# Antibody side chains against a RelE/StbE toxin

The target is a RelE/StbE family addiction module toxin from Bacteroidales: MRIVWTEQAQEDMDKIYAFWHLQNAQYAVKLYNSFINEAERLLSFPQIGQLENLLQHRSENFRSLVINEHNKLIYTVEGEDIVIHMVWDCRQNPKKLIKKV

The starting antibody Fv, with heavy chain (HC) and light chain (LC) each numbered sequentially: VH: EVQLQESGPSLVKPSQTLSLTCSVTGDSITNNGWSWIRKFPGNKLEYMGYIENEDNTSYHPSLKSRISITRDTSKNQHYLQLSSVTTEDTATYYCANLIPNYWGEGTLVTVSA VL: DIVLTQSPATLSVTPGDSVSLSCRASQSVETQFHWYQQKSHESPRLLIKYRTILYSGIPSRFSGSGSGTDFTLSINSVETEDFGMYFCQQDNSDLSTFGGGTKLEIK

All structures here are computer models, and every binding outcome is predicted from them rather than measured.

## Round 1: HC L98Y

Q: Claim: the HC L98Y variant binds better than the reference, our best design so far and currently the starting one. Agree or disagree?

A: Disagree; it is predicted to bind worse. HC L98, in CDR-H3, rests against target H21. With tyrosine, the model finds no reliable binding arrangement, so the larger ring may not fit here. The swap is dropped.

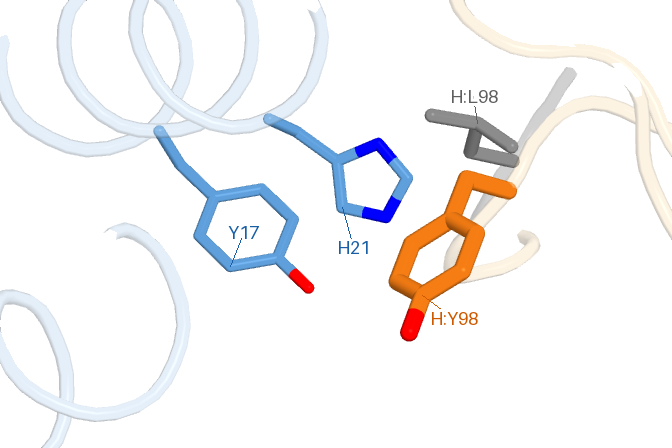
HC L98Y near target Y17 and H21, with the old side chain gray, the new one orange and target residues blue. Dashes in these pictures mark polar contacts in a single prediction; some don't hold up in repeat predictions, and the text doesn't count them.

## Round 2: HC E52Y and LC K49D

Q: Predict the consequence of HC E52Y with LC K49D for target engagement.

A: Probably weaker engagement, so neither is kept. HC E52, in CDR-H2, hydrogen-bonds to target H21 and lies against H21 and L22. Framework residue LC K49 contacts target Q10 and forms a salt bridge with D14. The variant's placement is uncertain. Aspartate would set one negative charge against another, a plausible cause, though the swaps come together.

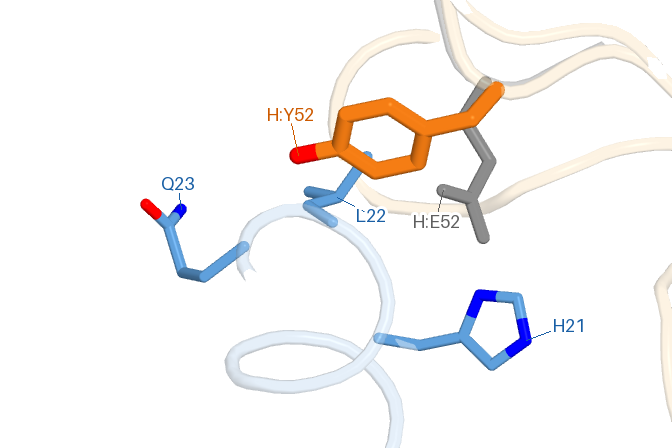
HC E52Y near target H21, L22 and Q23, with the variant laid onto the earlier design's pose.

## Round 3: HC Y50T and HC E52I

Q: What happens to affinity when HC Y50T and HC E52I are introduced?

A: Predicted affinity falls, and the reference stays. Both original CDR-H2 residues press on target H21. Threonine offers less surface than tyrosine, and isoleucine cannot make glutamate's hydrogen bond. No dependable complex emerges, and either loss could be responsible.

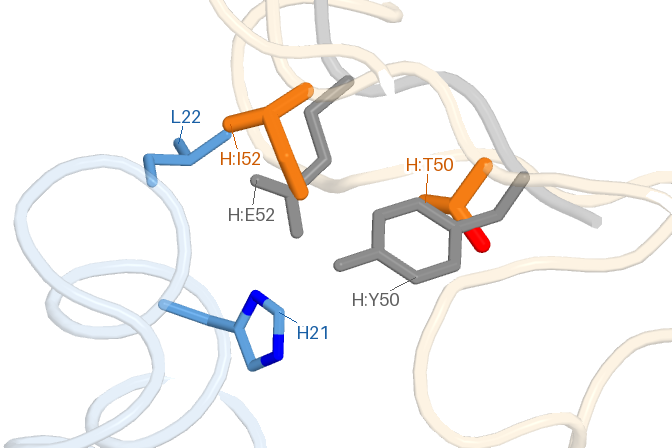
HC Y50T and HC E52I near target H21 and L22.

## Round 4: LC T31V and LC D91S

Q: How would you describe the impact of LC T31V with LC D91S on binding?

A: Positive, the model predicts, and this becomes the reference. In CDR-L1, LC V31 gives up threonine's hydrogen bond to target N33 but fits against both N33 and I36. In CDR-L3, LC D91 has no consistent target contact, while serine grazes target V29. Both swaps reduce polarity near hydrophobic residues, which may explain their joint benefit.

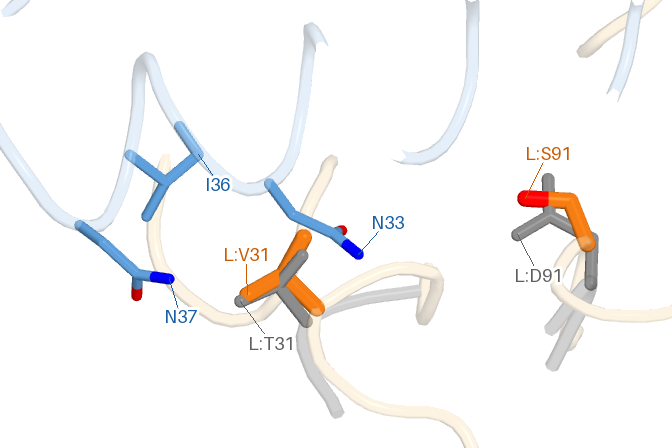
LC T31V and LC D91S, with target N33, I36 and N37.

## Round 5: HC N53I and LC Y50F

Q: Where does the variant with HC N53I and LC Y50F land relative to the reference?

A: Far below it in predicted binding, so both are discarded. HC N53, in CDR-H2, only brushes target L22, whereas LC Y50, in CDR-L2, nestles against target Y32 and I36. The variant cannot be placed with confidence. The lost tyrosine hydroxyl may matter, or isoleucine may disturb the HC loop; the old contacts do not settle which.

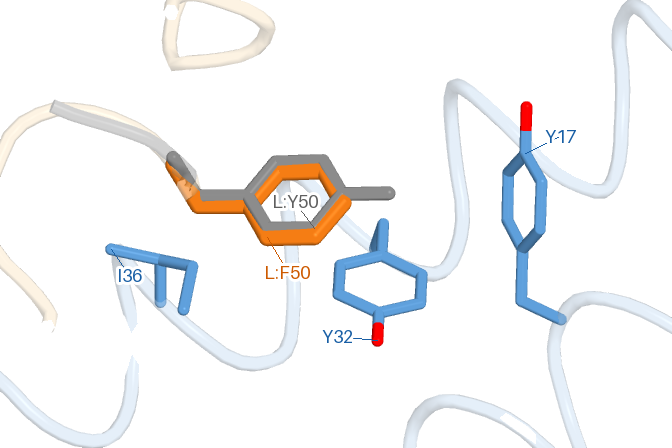
LC Y50F near target Y17, Y32 and I36.

## Round 6: HC E52Y and HC L98I

Q: Claim: HC E52Y with HC L98I makes a better binder than the reference. Agree or disagree?

A: Disagree; predicted binding is about equal, and the reference stands. HC Y52 still leans on target H21 but loses glutamate's hydrogen bonds to H21 and the L22 backbone. HC I98 leaves H21 and skims target Y17. New hydrogen bonds, from HC N56 to the H21 backbone and from LC K49 to target Q10, may compensate. Tolerance of tyrosine here adds to the suspicion on LC K49D in round 2.

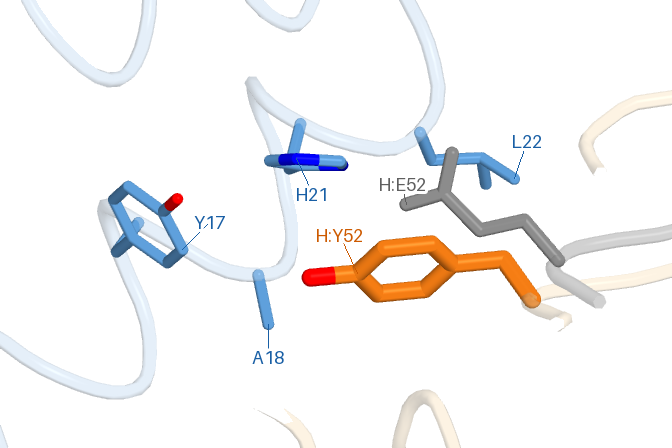
HC E52Y near target Y17, A18, H21 and L22.

## Round 7: HC N56L and LC S56N

Q: Predict the consequence of HC N56L with LC S56N for target engagement.

A: Probably no change, and neither carries forward. HC position 56, in CDR-H2, just reaches target L22 with either side chain. In CDR-L2, LC N56 sits more firmly against target E7 than serine, which grazes E7 and Q10. HC N53 also settles against L22, but these peripheral gains apparently add little.

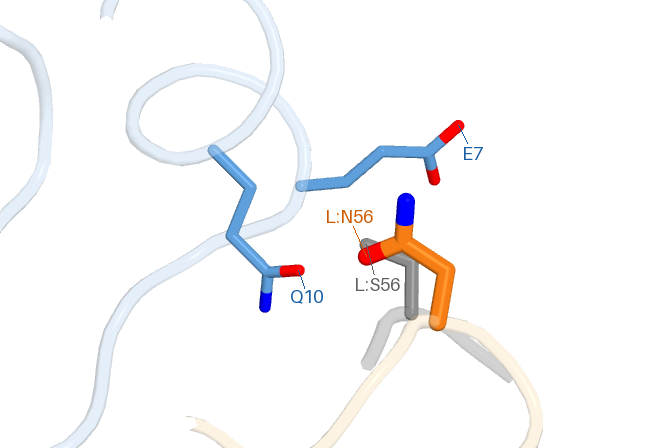
LC S56N near target E7 and Q10.

## Round 8: HC E52F

Q: What happens to affinity when HC E52F is introduced alone?

A: Affinity is predicted to fall, so glutamate stays. Phenylalanine covers target A18, H21 and L22 but cannot hydrogen-bond to H21 or the L22 backbone. The added hydrophobic contact seems not to repay that loss. In round 6, the same bonds disappear without a penalty, but others form elsewhere.

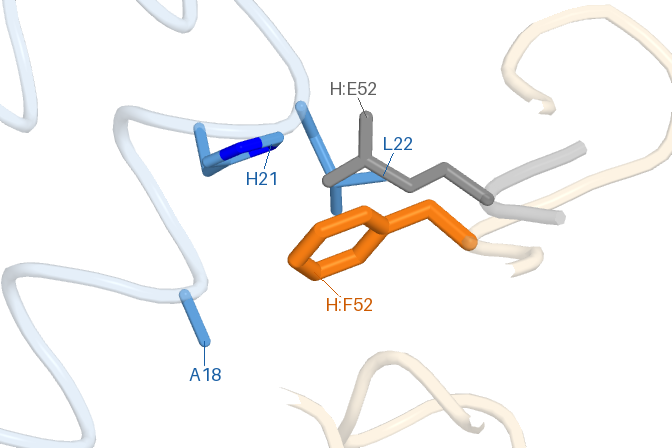
HC E52F near target A18, H21 and L22.

## Round 9: LC E30P and LC V31G

Q: How would you describe the impact of LC E30P with LC V31G on binding?

A: Negligible, most likely, so the reference is unchanged. LC E30 hydrogen-bonds to target N33, and proline does so through its backbone instead. LC G31 loses valine's contact with target I36 and only skims V29 and N33. LC Q32 shifts from target V29 and N33 to Y17, while HC I99 meets target D14. The modelled gains and losses appear to cancel.

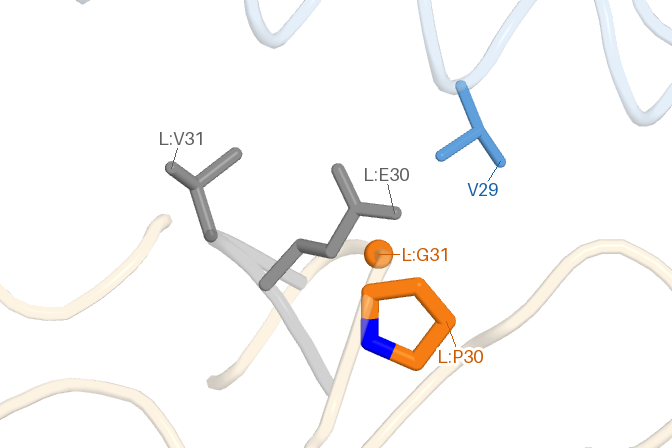
LC E30P and LC V31G with target V29, the old binder laid onto the new pose.

## Round 10: HC N101R and LC R51F

Q: Where does the variant with HC N101R and LC R51F land relative to the reference?

A: Far below it, by prediction, and both are dropped. HC N101, in CDR-H3, has no stable target contact, but LC R51, in CDR-L2, forms a salt bridge with target E40. The variant yields no trustworthy arrangement. Phenylalanine cannot pair with that charge, making it the likelier cause, although the new HC arginine could contribute.

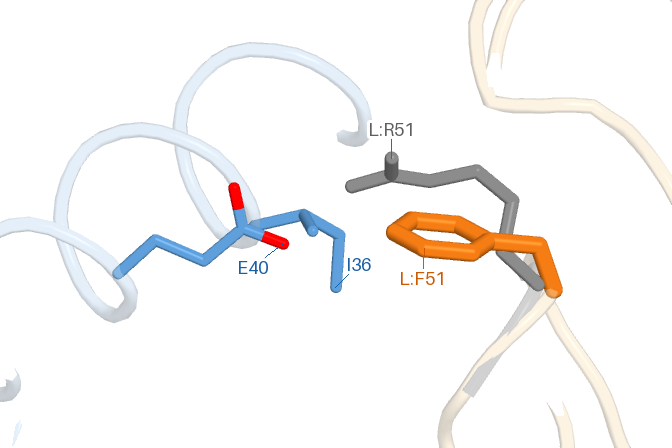
LC R51F near target I36 and E40, with the variant laid onto the earlier design's pose.

## Round 11: LC T52S and LC N92A

Q: Claim: LC T52S with LC N92A improves on the reference. Agree or disagree?

A: Agree; it is predicted to bind better and becomes the reference. In CDR-L2, LC S52 lightly touches target I36 and E40, where threonine makes no lasting contact. In CDR-L3, LC A92 brushes target V29 just as asparagine does. The LC V31 backbone gains a hydrogen bond to target N33. Smaller side chains may let the loops settle closer, though neither swap is tested alone.

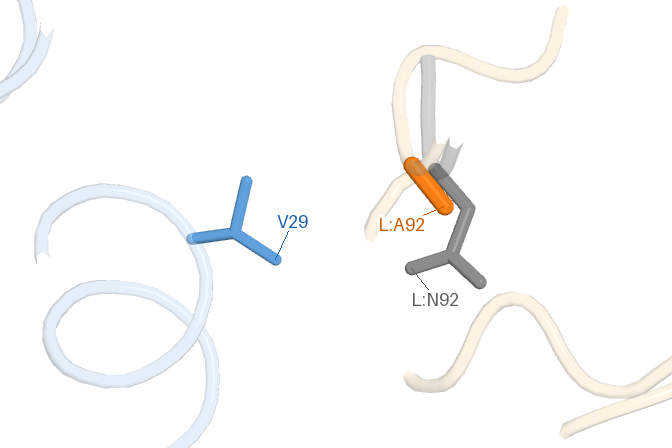
LC N92A near target V29.

## Round 12: LC Q32L

Q: Predict the consequence of LC Q32L for target engagement.

A: Probably stronger engagement, and the swap is kept. In CDR-L1, glutamine contacts target V29 and hydrogen-bonds to N33. Leucine gives up that bond and lies against both Y17 and V29, while LC Y50 gains contact with target M13. LC E30 also loses its bond to N33, and LC I53 leaves target I36. Improvement despite these losses suggests that the Y17 and V29 patch rewards a hydrophobic partner.

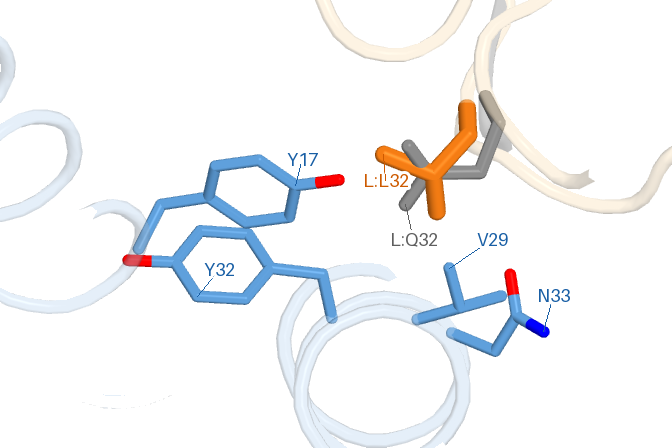
LC Q32L near target Y17, V29, Y32 and N33.

## Round 13: HC N56F

Q: What happens to affinity when HC N56F is introduced?

A: Predicted affinity falls sharply, so asparagine stays. Both side chains only graze target L22. Elsewhere, LC E30 regains its hydrogen bond to target N33 and LC I53 returns to I36. These contacts do not explain the drop. Leucine is tolerated here alongside another swap in round 7, so hydrophobicity alone seems an unlikely cause.

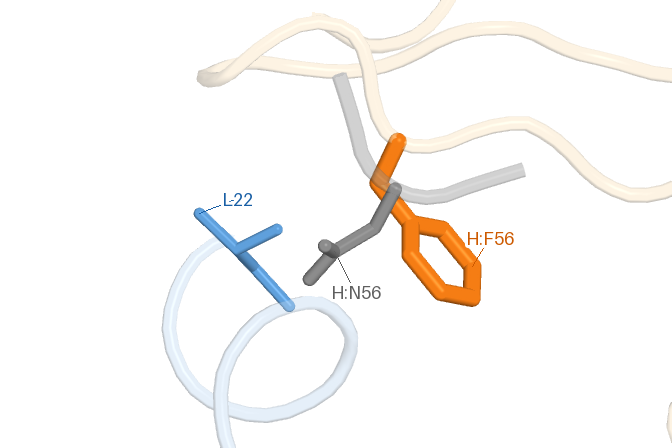
HC N56F near target L22.

## Round 14: LC I53Y and LC S91Y

Q: How would you describe the impact of LC I53Y with LC S91Y on binding?

A: Strongly negative, most likely, and neither is kept. In CDR-L2, LC I53 fits against target W5, Q10 and M13; tyrosine instead meets I3, W5 and I36 and hydrogen-bonds to E40. LC Y91 presses on target Y17 and Y32, where serine only skims Y17 and V29. Meanwhile, LC L32 loses Y17, LC K49 loses Q10, and LC R51 loses a hydrogen bond to target N37. The added bulk seems to displace useful contacts.

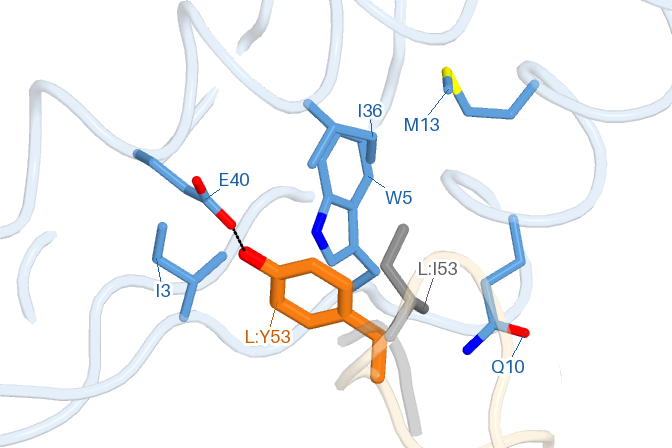
LC I53Y near target I3, W5, Q10, M13, I36 and E40.

## Round 15: LC K49R and LC D94Y

Q: Where does the variant with LC K49R and LC D94Y land relative to the reference?

A: Below it in predicted binding, so the reference holds. LC R49 preserves the salt bridge with target D14 and hydrogen-bonds to Q10. In CDR-L3, LC Y94 loses aspartate's faint contact with target Q26. LC E30 and LC I53 recover their contacts with target N33 and I36, but LC L32 leaves Y17. That departure may be the cost, though it cannot be assigned to either swap.

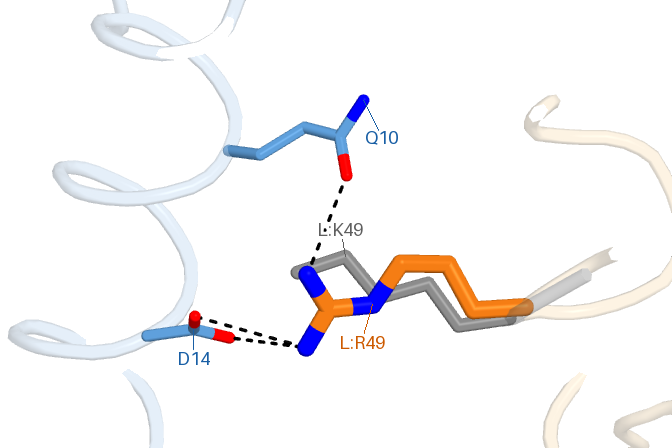
LC K49R near target Q10 and D14.

## Round 16: HC N101H and LC E30G

Q: Claim: HC N101H with LC E30G makes a better binder than the reference. Agree or disagree?

A: Agree; predicted binding improves, and both are kept. HC N101 hardly reaches target D14, whereas histidine lies against it and forms a hydrogen bond. LC G30 retains only a trace of glutamate's contact with target N33. The new partner for D14 is an appealing explanation, but the glycine may also help.

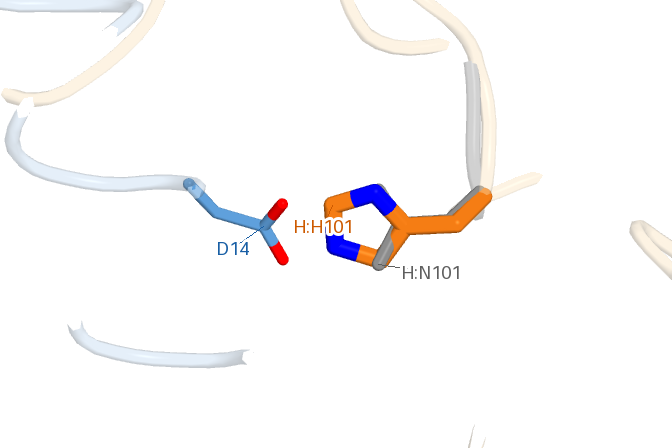
HC N101H near target D14.

## The resulting design

The best design carries HC N101H and LC E30G, T31V, Q32L, T52S, D91S and N92A. Its predicted binding is far better than the starting design's, and its interface is modelled with confidence.

Its sequence is: VH: EVQLQESGPSLVKPSQTLSLTCSVTGDSITNNGWSWIRKFPGNKLEYMGYIENEDNTSYHPSLKSRISITRDTSKNQHYLQLSSVTTEDTATYYCANLIPHYWGEGTLVTVSA VL: DIVLTQSPATLSVTPGDSVSLSCRASQSVGVLFHWYQQKSHESPRLLIKYRSILYSGIPSRFSGSGSGTDFTLSINSVETEDFGMYFCQQSASDLSTFGGGTKLEIK

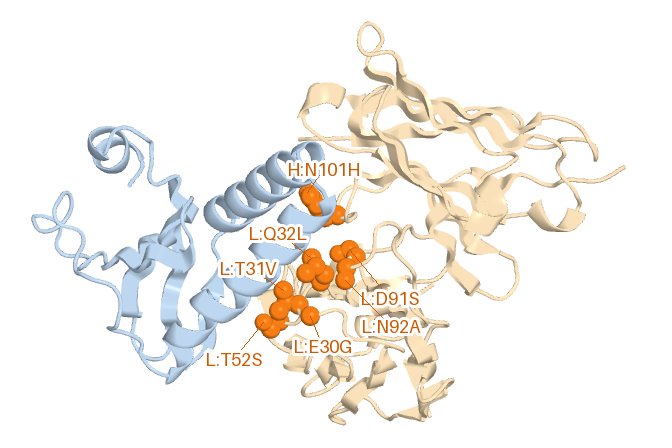
The whole final complex, with the target pale blue, the binder pale orange and side chains that differ from the start as orange spheres.

## What this target wants

The predictions favor hydrophobic contact along the target's helices. LC L32, the only improvement traced to a single swap, meets target Y17 and V29, and HC I99 also rests on Y17. LC V31 covers target N33 and I36, LC Y50 meets M13, Y32 and I36, and LC I53 meets M13 and the strand residue W5.

They also favor charged or hydrogen-bonding partners for the acidic residues: LC K49 and HC H101 for target D14, and LC R51 and LC S52 for target E40. Target H21 is held by HC Y50, HC L98 and the hydrogen-bonding HC E52, while the LC L54 backbone bonds to target Q10. Small side chains appear to suit LC positions 30, 52, 91 and 92.

The models argue against phenylalanine at HC 52 or HC 56 and tyrosine at HC 98. On the weaker evidence of paired swaps, they also discourage removing the positive charge at LC 49 or LC 51, replacing tyrosine at position 50 of either chain, and placing large rings at LC 53 and LC 91.